Q: How does a small binder grip a helical surface where greasy methionine and phenylalanine side chains lie among histidines, lysines and arginines? That is the problem at this site on an amidohydrolase from Planctomycetia.

The target sequence, possibly one domain of the protein: MTEDVGDNPATETDQASALRRLLERSQKVMAHAWMIRTFVKHCDEVDDYPELNEMARSIFDTFRALEVQVDDPVRYFGILRKKLGKLRAATEQFATDAWHASTHTNFQQAVISVRFVAEQLEELLRQAQQFLPAPMTPPRVILPTKTPREDAPSDD

The starting minibinder: QEYLPEELADILSESDSPDDQRLAFALKVFEAKPDDEEIRRAALREAEVIGGIYGEGIYNYILAQ

The predicted pose of the binder on its target:
């Protein structure tokens, strides 16, 4: 009987490495999203078409929320899942708004590129799901038996 | 190997590599507004993140501008 062979540390390391690689790919996609957001934020067309800023705002919100979680891939992809629906809707609205705002080839490319950003993030999230643990039970406070609550400080 | 910026952007735009296409976009947007500091920083960030021969070349080019 060999019970010691049942543990497979290489498999756990492979899963952690796969999740890290997915996060790195997402960061490349988000860098391009940031490039698109910056282009739109600084284009002259927003003076007459301020609705173009809605897509830029959605990218900004997603980028900043993900940036603070780069050390925690599980939280990273959890946030991506929460944000991605709104980002996808914003990229489709941008396609309509950009058509009205400009015929410049950089705008046409921005529409194509930001739709591709949304598609790639969706695919990365789908792949990441297989490596995510089940939702954790929230941490519980365990009260000591020797320190009664009546001594607890108040916000005085 | 040396390229004019617009020459390189055209080459990379036709590549099958998503990374090359992203670099092409960054380079084109920078060239359209080379004095915009936020655009410059965003293009440098993307070139650095993508890396490779083209990423490093574009990074160094933009940095020198």
């Amino acid at each position: 009987m060999t019970e010691d062979v049942g543990d497979n540390p290489a498999t756990e390391t492979d899963q952690a490495s796969a999740l890290r690689r997915l996060l790195e790919r997402s960061q490349k996609v988000m860098a391009h999203a940031w490039m698109i957001r910056t282009f739109v934020k600084h284009c002259d067309e927003v003076d007459d078409y301020p609705e173009l800023n809605e897509m830029a705002r959605s990218i900004f919100d997603t980028f900043r929320a993900l940036e603070v979680q780069v050390d925690d891939p599980v939280r990273y992809f959890g946030i991506l899942r929460k944000k991605l629906g709104k980002l996808r809707a914003a990229t489709e609205q941008f396609a309509t708004d950009a058509w009205h705002a400009s015929t410049h080839t950089n705008f046409q490319q921005a529409v194509i590129s930001v739709r591709f950003v949304a598609e790639q993030l969706e695919e990365l999230l789908r792949q990441a799901q297989q490596f995510l643990p089940a939702p954790m039970t929230p941490p519980r406070v365990i009260l000591p038996t020797k320190t009664p609550r009546e001594d607890a400080p108040s916000d005085d | 190997q040396e390229y004019l910026p617009e020459e390189l952007a055209d080459i990379l735009s036709e590549s099958d590599s998503p990374d090359d296409q992203r670099l092409a976009f960054a380079l084109k947007v920078f060239e359209a507004k080379p004095d915009d500091e936020e655009i410059r920083r965003a293009a440098l960030r993307e070139a650095e993140v993508i890396g490779g021969i083209y990423g490093e070349g574009i990074y160094n080019y933009i940095l020198a501008q």

A: All structures and outcomes here are computed predictions, untested by experiment. The binder starts with its second and third helices against the target. Its Phe25, Ala26, Val29, Ala42 and Ala43 surround target Met35, while its Lys33, Asp36 and Glu38 hydrogen-bond to target His42. Each design alters the running best, which for now is the starting sequence.

Q: Is changing binder Val49 to Ala bad news for binding?

A: Yes, predicted binding suffers badly. Val49, on the third helix, rests against target Lys28 and Ala31, and the alanine design has no reliable placement on the target. Removing two methyl groups probably leaves the side chain too short to cover that patch.

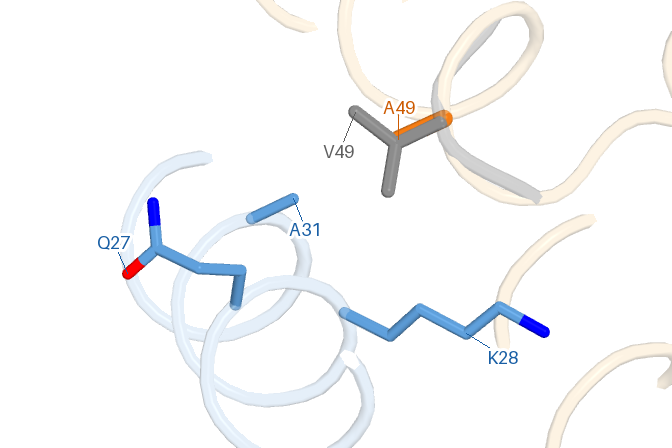
Val49 to Ala, overlaid on the earlier pose, with the old side chain gray, the new one orange, and target Gln27, Lys28 and Ala31 blue. These views use one predicted model apiece and draw its polar contacts as dashes; the text goes by what most predictions agree on, which may be fewer bonds.

Q: Does changing binder Ala42 to Val enhance binding?

A: No, it sharply reduces predicted binding. Ala42, on the third helix, sits against target Met35 and Thr38. No dependable complex emerges with valine, which suggests that its branched side chain needs more room than this spot offers.

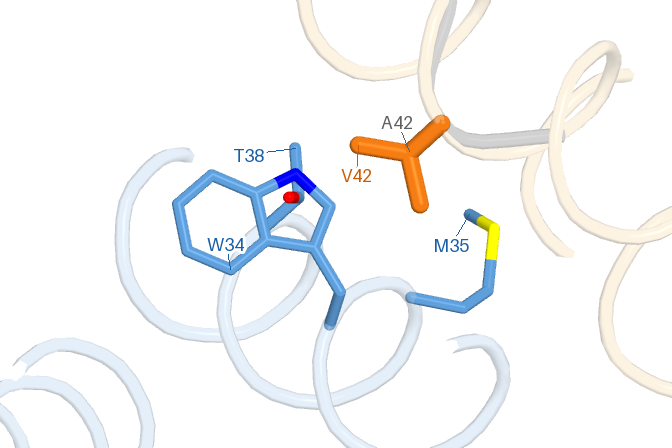
Ala42 to Val, overlaid on the earlier pose beside target Trp34, Met35 and Thr38.

Q: Is binder Ala42 to Met harmful or helpful to the complex?

A: Very harmful, in the prediction. Alanine's fit against target Met35 and Thr38 gives way to an uncertain arrangement. Methionine is unbranched and flexible, but that apparently cannot make up for its size.

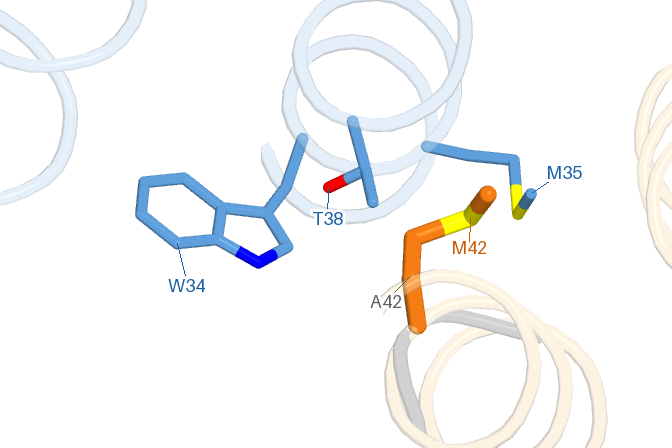
Ala42 to Met, overlaid on the earlier pose beside target Trp34, Met35 and Thr38.

Q: How would you characterise the effect of binder Ala26 to Leu?

A: Unfavourable: modelled binding suffers. Ala26, on the second helix, touches target Met35. The leucine design cannot be placed with confidence, so crowding of that methionine is only an inference.

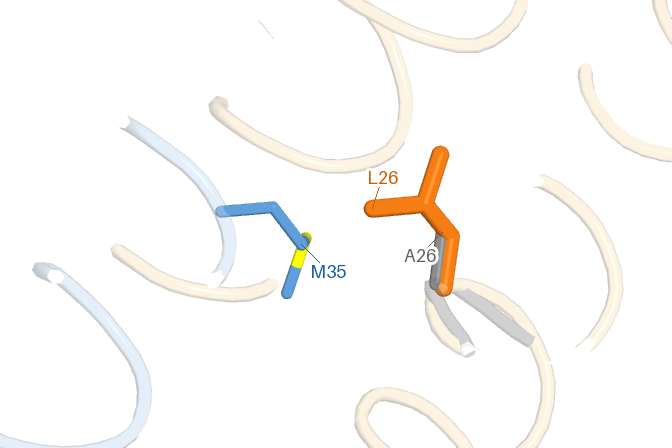
Ala26 to Leu, overlaid on the earlier pose beside target Met35.

Q: Is complex formation favoured or disfavoured by binder Val29 to Leu?

A: Strongly disfavoured, as computed. Val29, on the second helix, nestles against target Met35 and Phe39, whereas leucine leaves the binding mode unresolved. Both are hydrophobic, so the likely trouble is leucine's extra length and different branching.

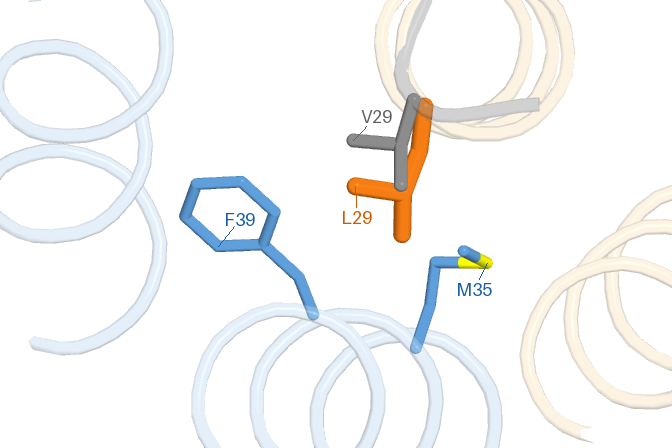
Val29 to Leu, overlaid on the earlier pose beside target Met35 and Phe39.

Q: Where does binder Glu46 to Val land relative to the running best?

A: Far above it in predicted binding, and it becomes the running best. Glu46, on the third helix, lies against target Ala31 and His32 and hydrogen-bonds to the histidine's side chain and backbone. Valine keeps Ala31, gives up His32 and picks up target Met35. Elsewhere, binder Lys33 loses its salt bridge to target Asp44. Burying a carboxylate means stripping away its water, so a compact nonpolar group here may be worth more than the lost polar bonds.

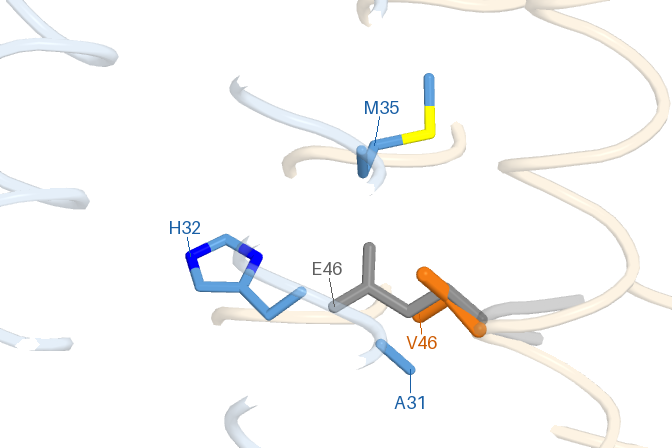
Glu46 to Val, with target Ala31, His32 and Met35.

Q: With Val46 carried forward, is binder Arg45 to Val bad news?

A: Yes, expected binding falls steeply. Arg45, on the third helix, leans on target Phe63, and the valine design finds no convincing position. Arginine's long chain and flat charged tip both suit an aromatic ring, which valine probably cannot reach.

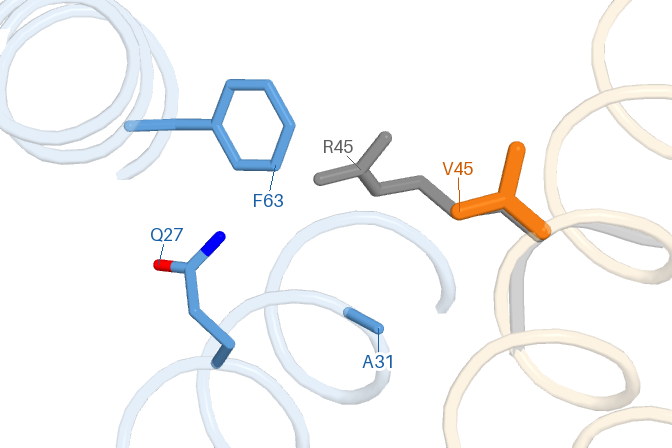
Arg45 to Val, overlaid on the earlier pose beside target Gln27, Ala31 and Phe63.

Q: Does binder Ile39 to Val enhance binding?

A: No, it reduces predicted binding. Ile39, early in the third helix, only grazes target Met35, Thr38 and His42. Valine actually settles against Thr38, so the contacts do not explain the decline.

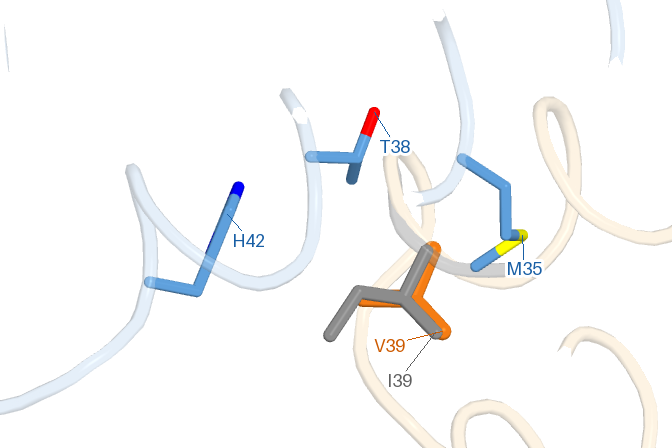
Ile39 to Val, with target Met35, Thr38 and His42.

Q: Is binder Ile39 to Asn harmful or helpful?

A: It is predicted to be very harmful. Isoleucine only brushes target Met35, Thr38 and His42, yet with asparagine no trustworthy complex appears. Its hydrophobic bulk may support the binder's own shape in a way that a polar amide cannot.

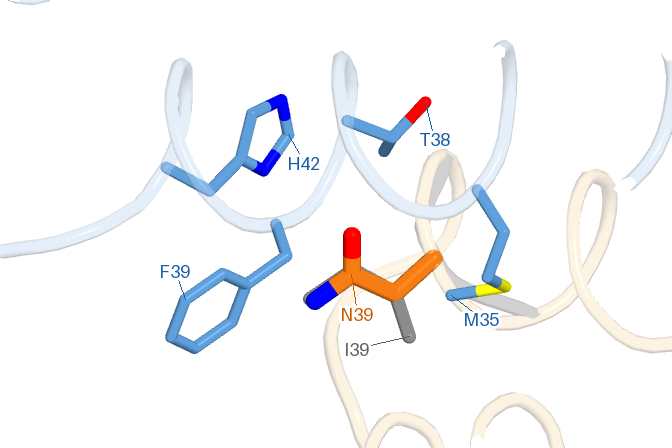
Ile39 to Asn, overlaid on the earlier pose beside target Met35, Thr38, Phe39 and His42.

Q: What is the effect of binder Ala42 to Leu?

A: Very unfavourable for modelled binding. Alanine tucks against target Met35 and Thr38, while leucine leaves the docking uncertain. Together with valine and methionine, this points to a gap with room for little more than a methyl group.

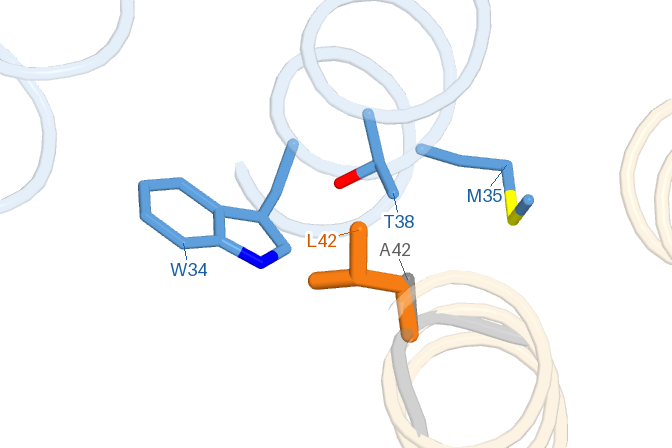
Ala42 to Leu, overlaid on the earlier pose beside target Trp34, Met35 and Thr38.

Q: Is complex formation favoured or disfavoured by binder Ile39 to Ala?

A: Heavily disfavoured in the prediction. No clear bound arrangement replaces the one in which isoleucine skims target Met35, Thr38 and His42. Valine, the most similar replacement, costs less than alanine or asparagine, which fits a need for branched hydrophobic bulk.

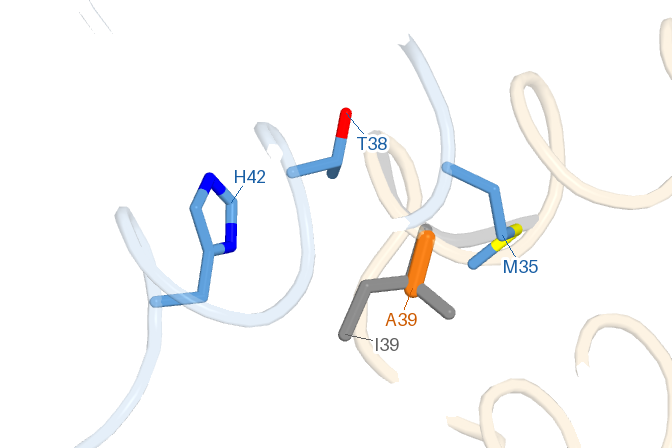
Ile39 to Ala, overlaid on the earlier pose beside target Met35, Thr38 and His42.

Q: Where does binder Val46 to Tyr land against the running best?

A: Far below it in computed binding. Valine fits against target Ala31 and Met35, but the tyrosine design has no credible pose. A large, rigid ring is probably too much this close to the target helix.

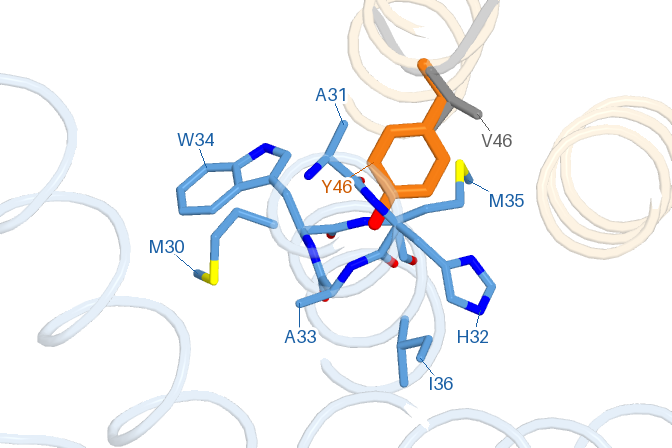
Val46 to Tyr, overlaid on the earlier pose near target Ala31, His32, Trp34 and Met35.

Q: Is binder Arg22 to Val bad news for binding?

A: Yes, predicted binding suffers greatly. Arg22, on the second helix, lies against target His32 and hydrogen-bonds to target Gln120. With valine the binder's placement is doubtful, perhaps because a short side chain cannot span the distance to the histidine.

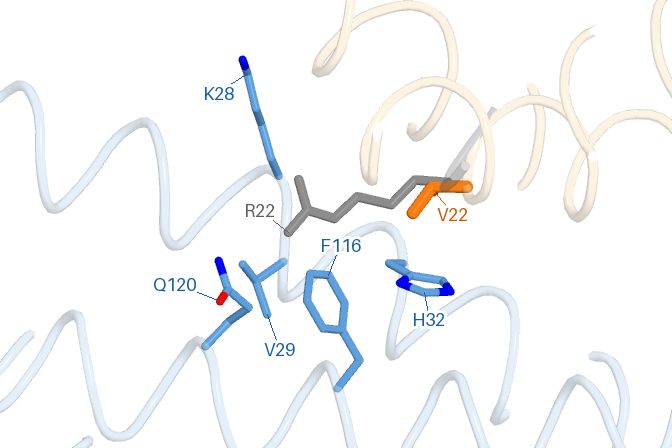
Arg22 to Val, with target Lys28, Val29, His32, Phe116 and Gln120.

Q: Does binder Val49 to Asn enhance binding?

A: No, it greatly reduces expected binding. Valine's contacts with target Lys28 and Ala31 have no reliable counterpart in this design. Asparagine is similar in size but polar, so alongside the alanine result it suggests that both bulk and greasiness matter here.

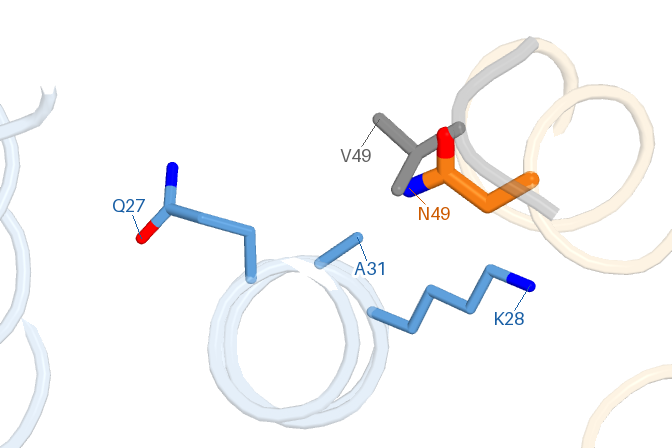
Val49 to Asn, with target Gln27, Lys28 and Ala31.

Q: Is binder Val46 to Phe harmful or helpful?

A: Very harmful, as modelled. Valine's fit with target Ala31 and Met35 again yields to an ill-defined complex. Phenylalanine lacks tyrosine's hydroxyl, so the ring itself is the likely obstacle.

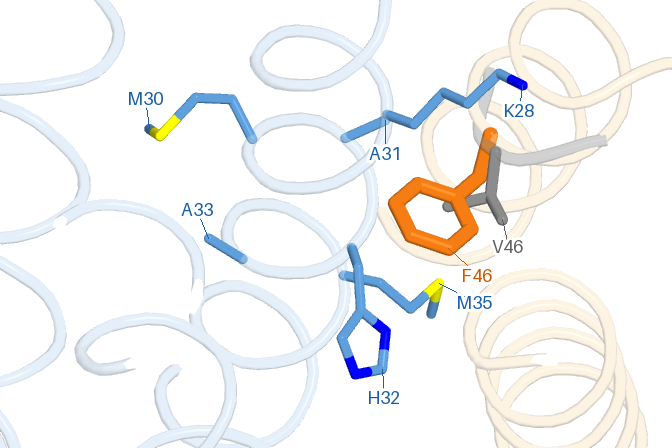
Val46 to Phe, overlaid on the earlier pose near target Lys28, Ala31, His32 and Met35.

Q: How would you characterise binder Arg22 to Phe?

A: Favourable: predicted binding improves, and this becomes the running best. Phenylalanine gives up the hydrogen bond to target Gln120, keeps the contact with target His32, and adds target Lys28, Val29 and Phe116. The ring seems to offer the reach that valine lacks, plus a broad nonpolar face suited to those neighbours. Elsewhere, binder Asp19 gains a salt bridge to target Arg25, while binder Phe25 parts from target Ala110 and binder Ala43 from target Met35.

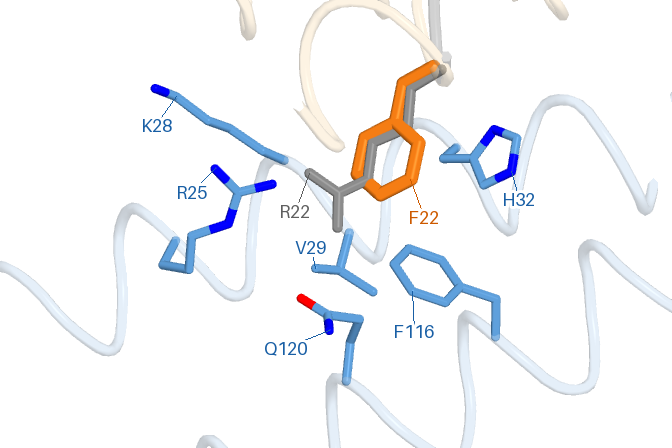
Arg22 to Phe, with target Arg25, Lys28, Val29, His32, Phe116 and Gln120.

Q: With Phe22 and Val46 in the binder, is complex formation favoured or disfavoured by Ala26 to Leu?

A: Strongly disfavoured, by prediction. Alanine still touches target Met35, and leucine again leaves no dependable pose. The two retained changes apparently open no extra room here.

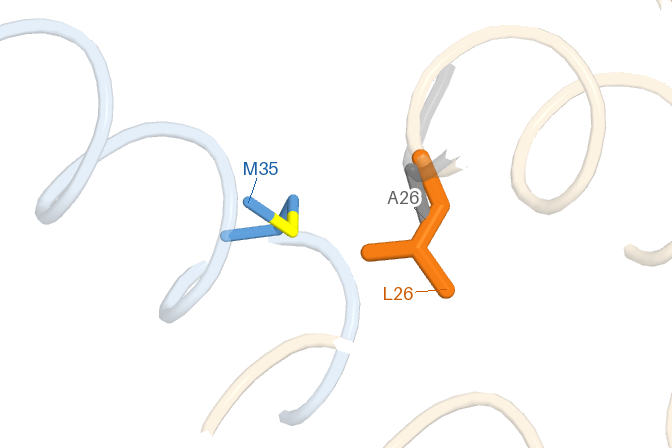
Ala26 to Leu, overlaid on the earlier pose next to target Met35.

Q: Which design is best overall?

A: The one carrying Glu46 to Val and Arg22 to Phe. Its predicted binding is far better than that of the start, and its interface is modelled with confidence.

Its sequence: QEYLPEELADILSESDSPDDQFLAFALKVFEAKPDDEEIRRAALRVAEVIGGIYGEGIYNYILAQ

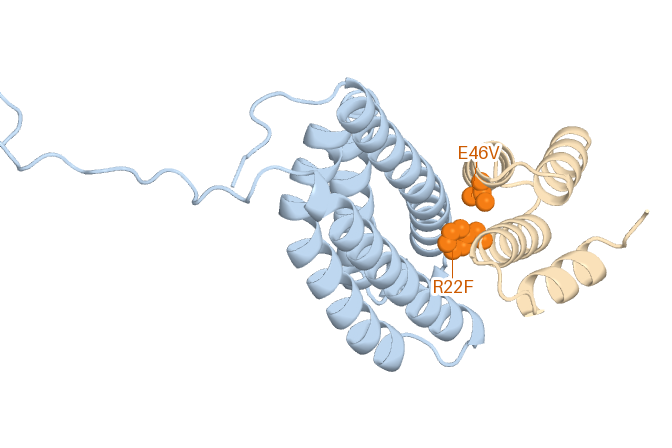
The whole final complex, with the target pale blue, the binder pale orange, and the changed side chains, Phe22 and Val46, as orange spheres.

Q: What does this target want from a binder?

A: The predictions favour a closely fitted nonpolar centre around target Met35, with alanine at binder positions 26 and 42 and valine at 29 and 46. Beside it, they favour binder Val49 against target Lys28 and Ala31, and binder Ile39, which meets target Thr38 in the final complex. Longer side chains suit positions 22 and 45: phenylalanine by target His32 and Phe116, and arginine on target Phe63.

Binder Phe25 also covers the centre. Around the rim, binder Asp19 pairs with target Arg25 and Lys28, binder Glu38 pairs with target Arg37 and Lys41, and binder Lys33, Asp36 and Glu38 hydrogen-bond to target His42. No design changes these residues, so their value is inferred from contacts alone.

The predictions argue against enlarging binder positions 26, 29 and 42, putting an aromatic ring or glutamate at 46, shortening 22 or 45 to valine, and making 39 or 49 smaller or polar. They favour added hydrophobic surface only where its shape appears to fit the space.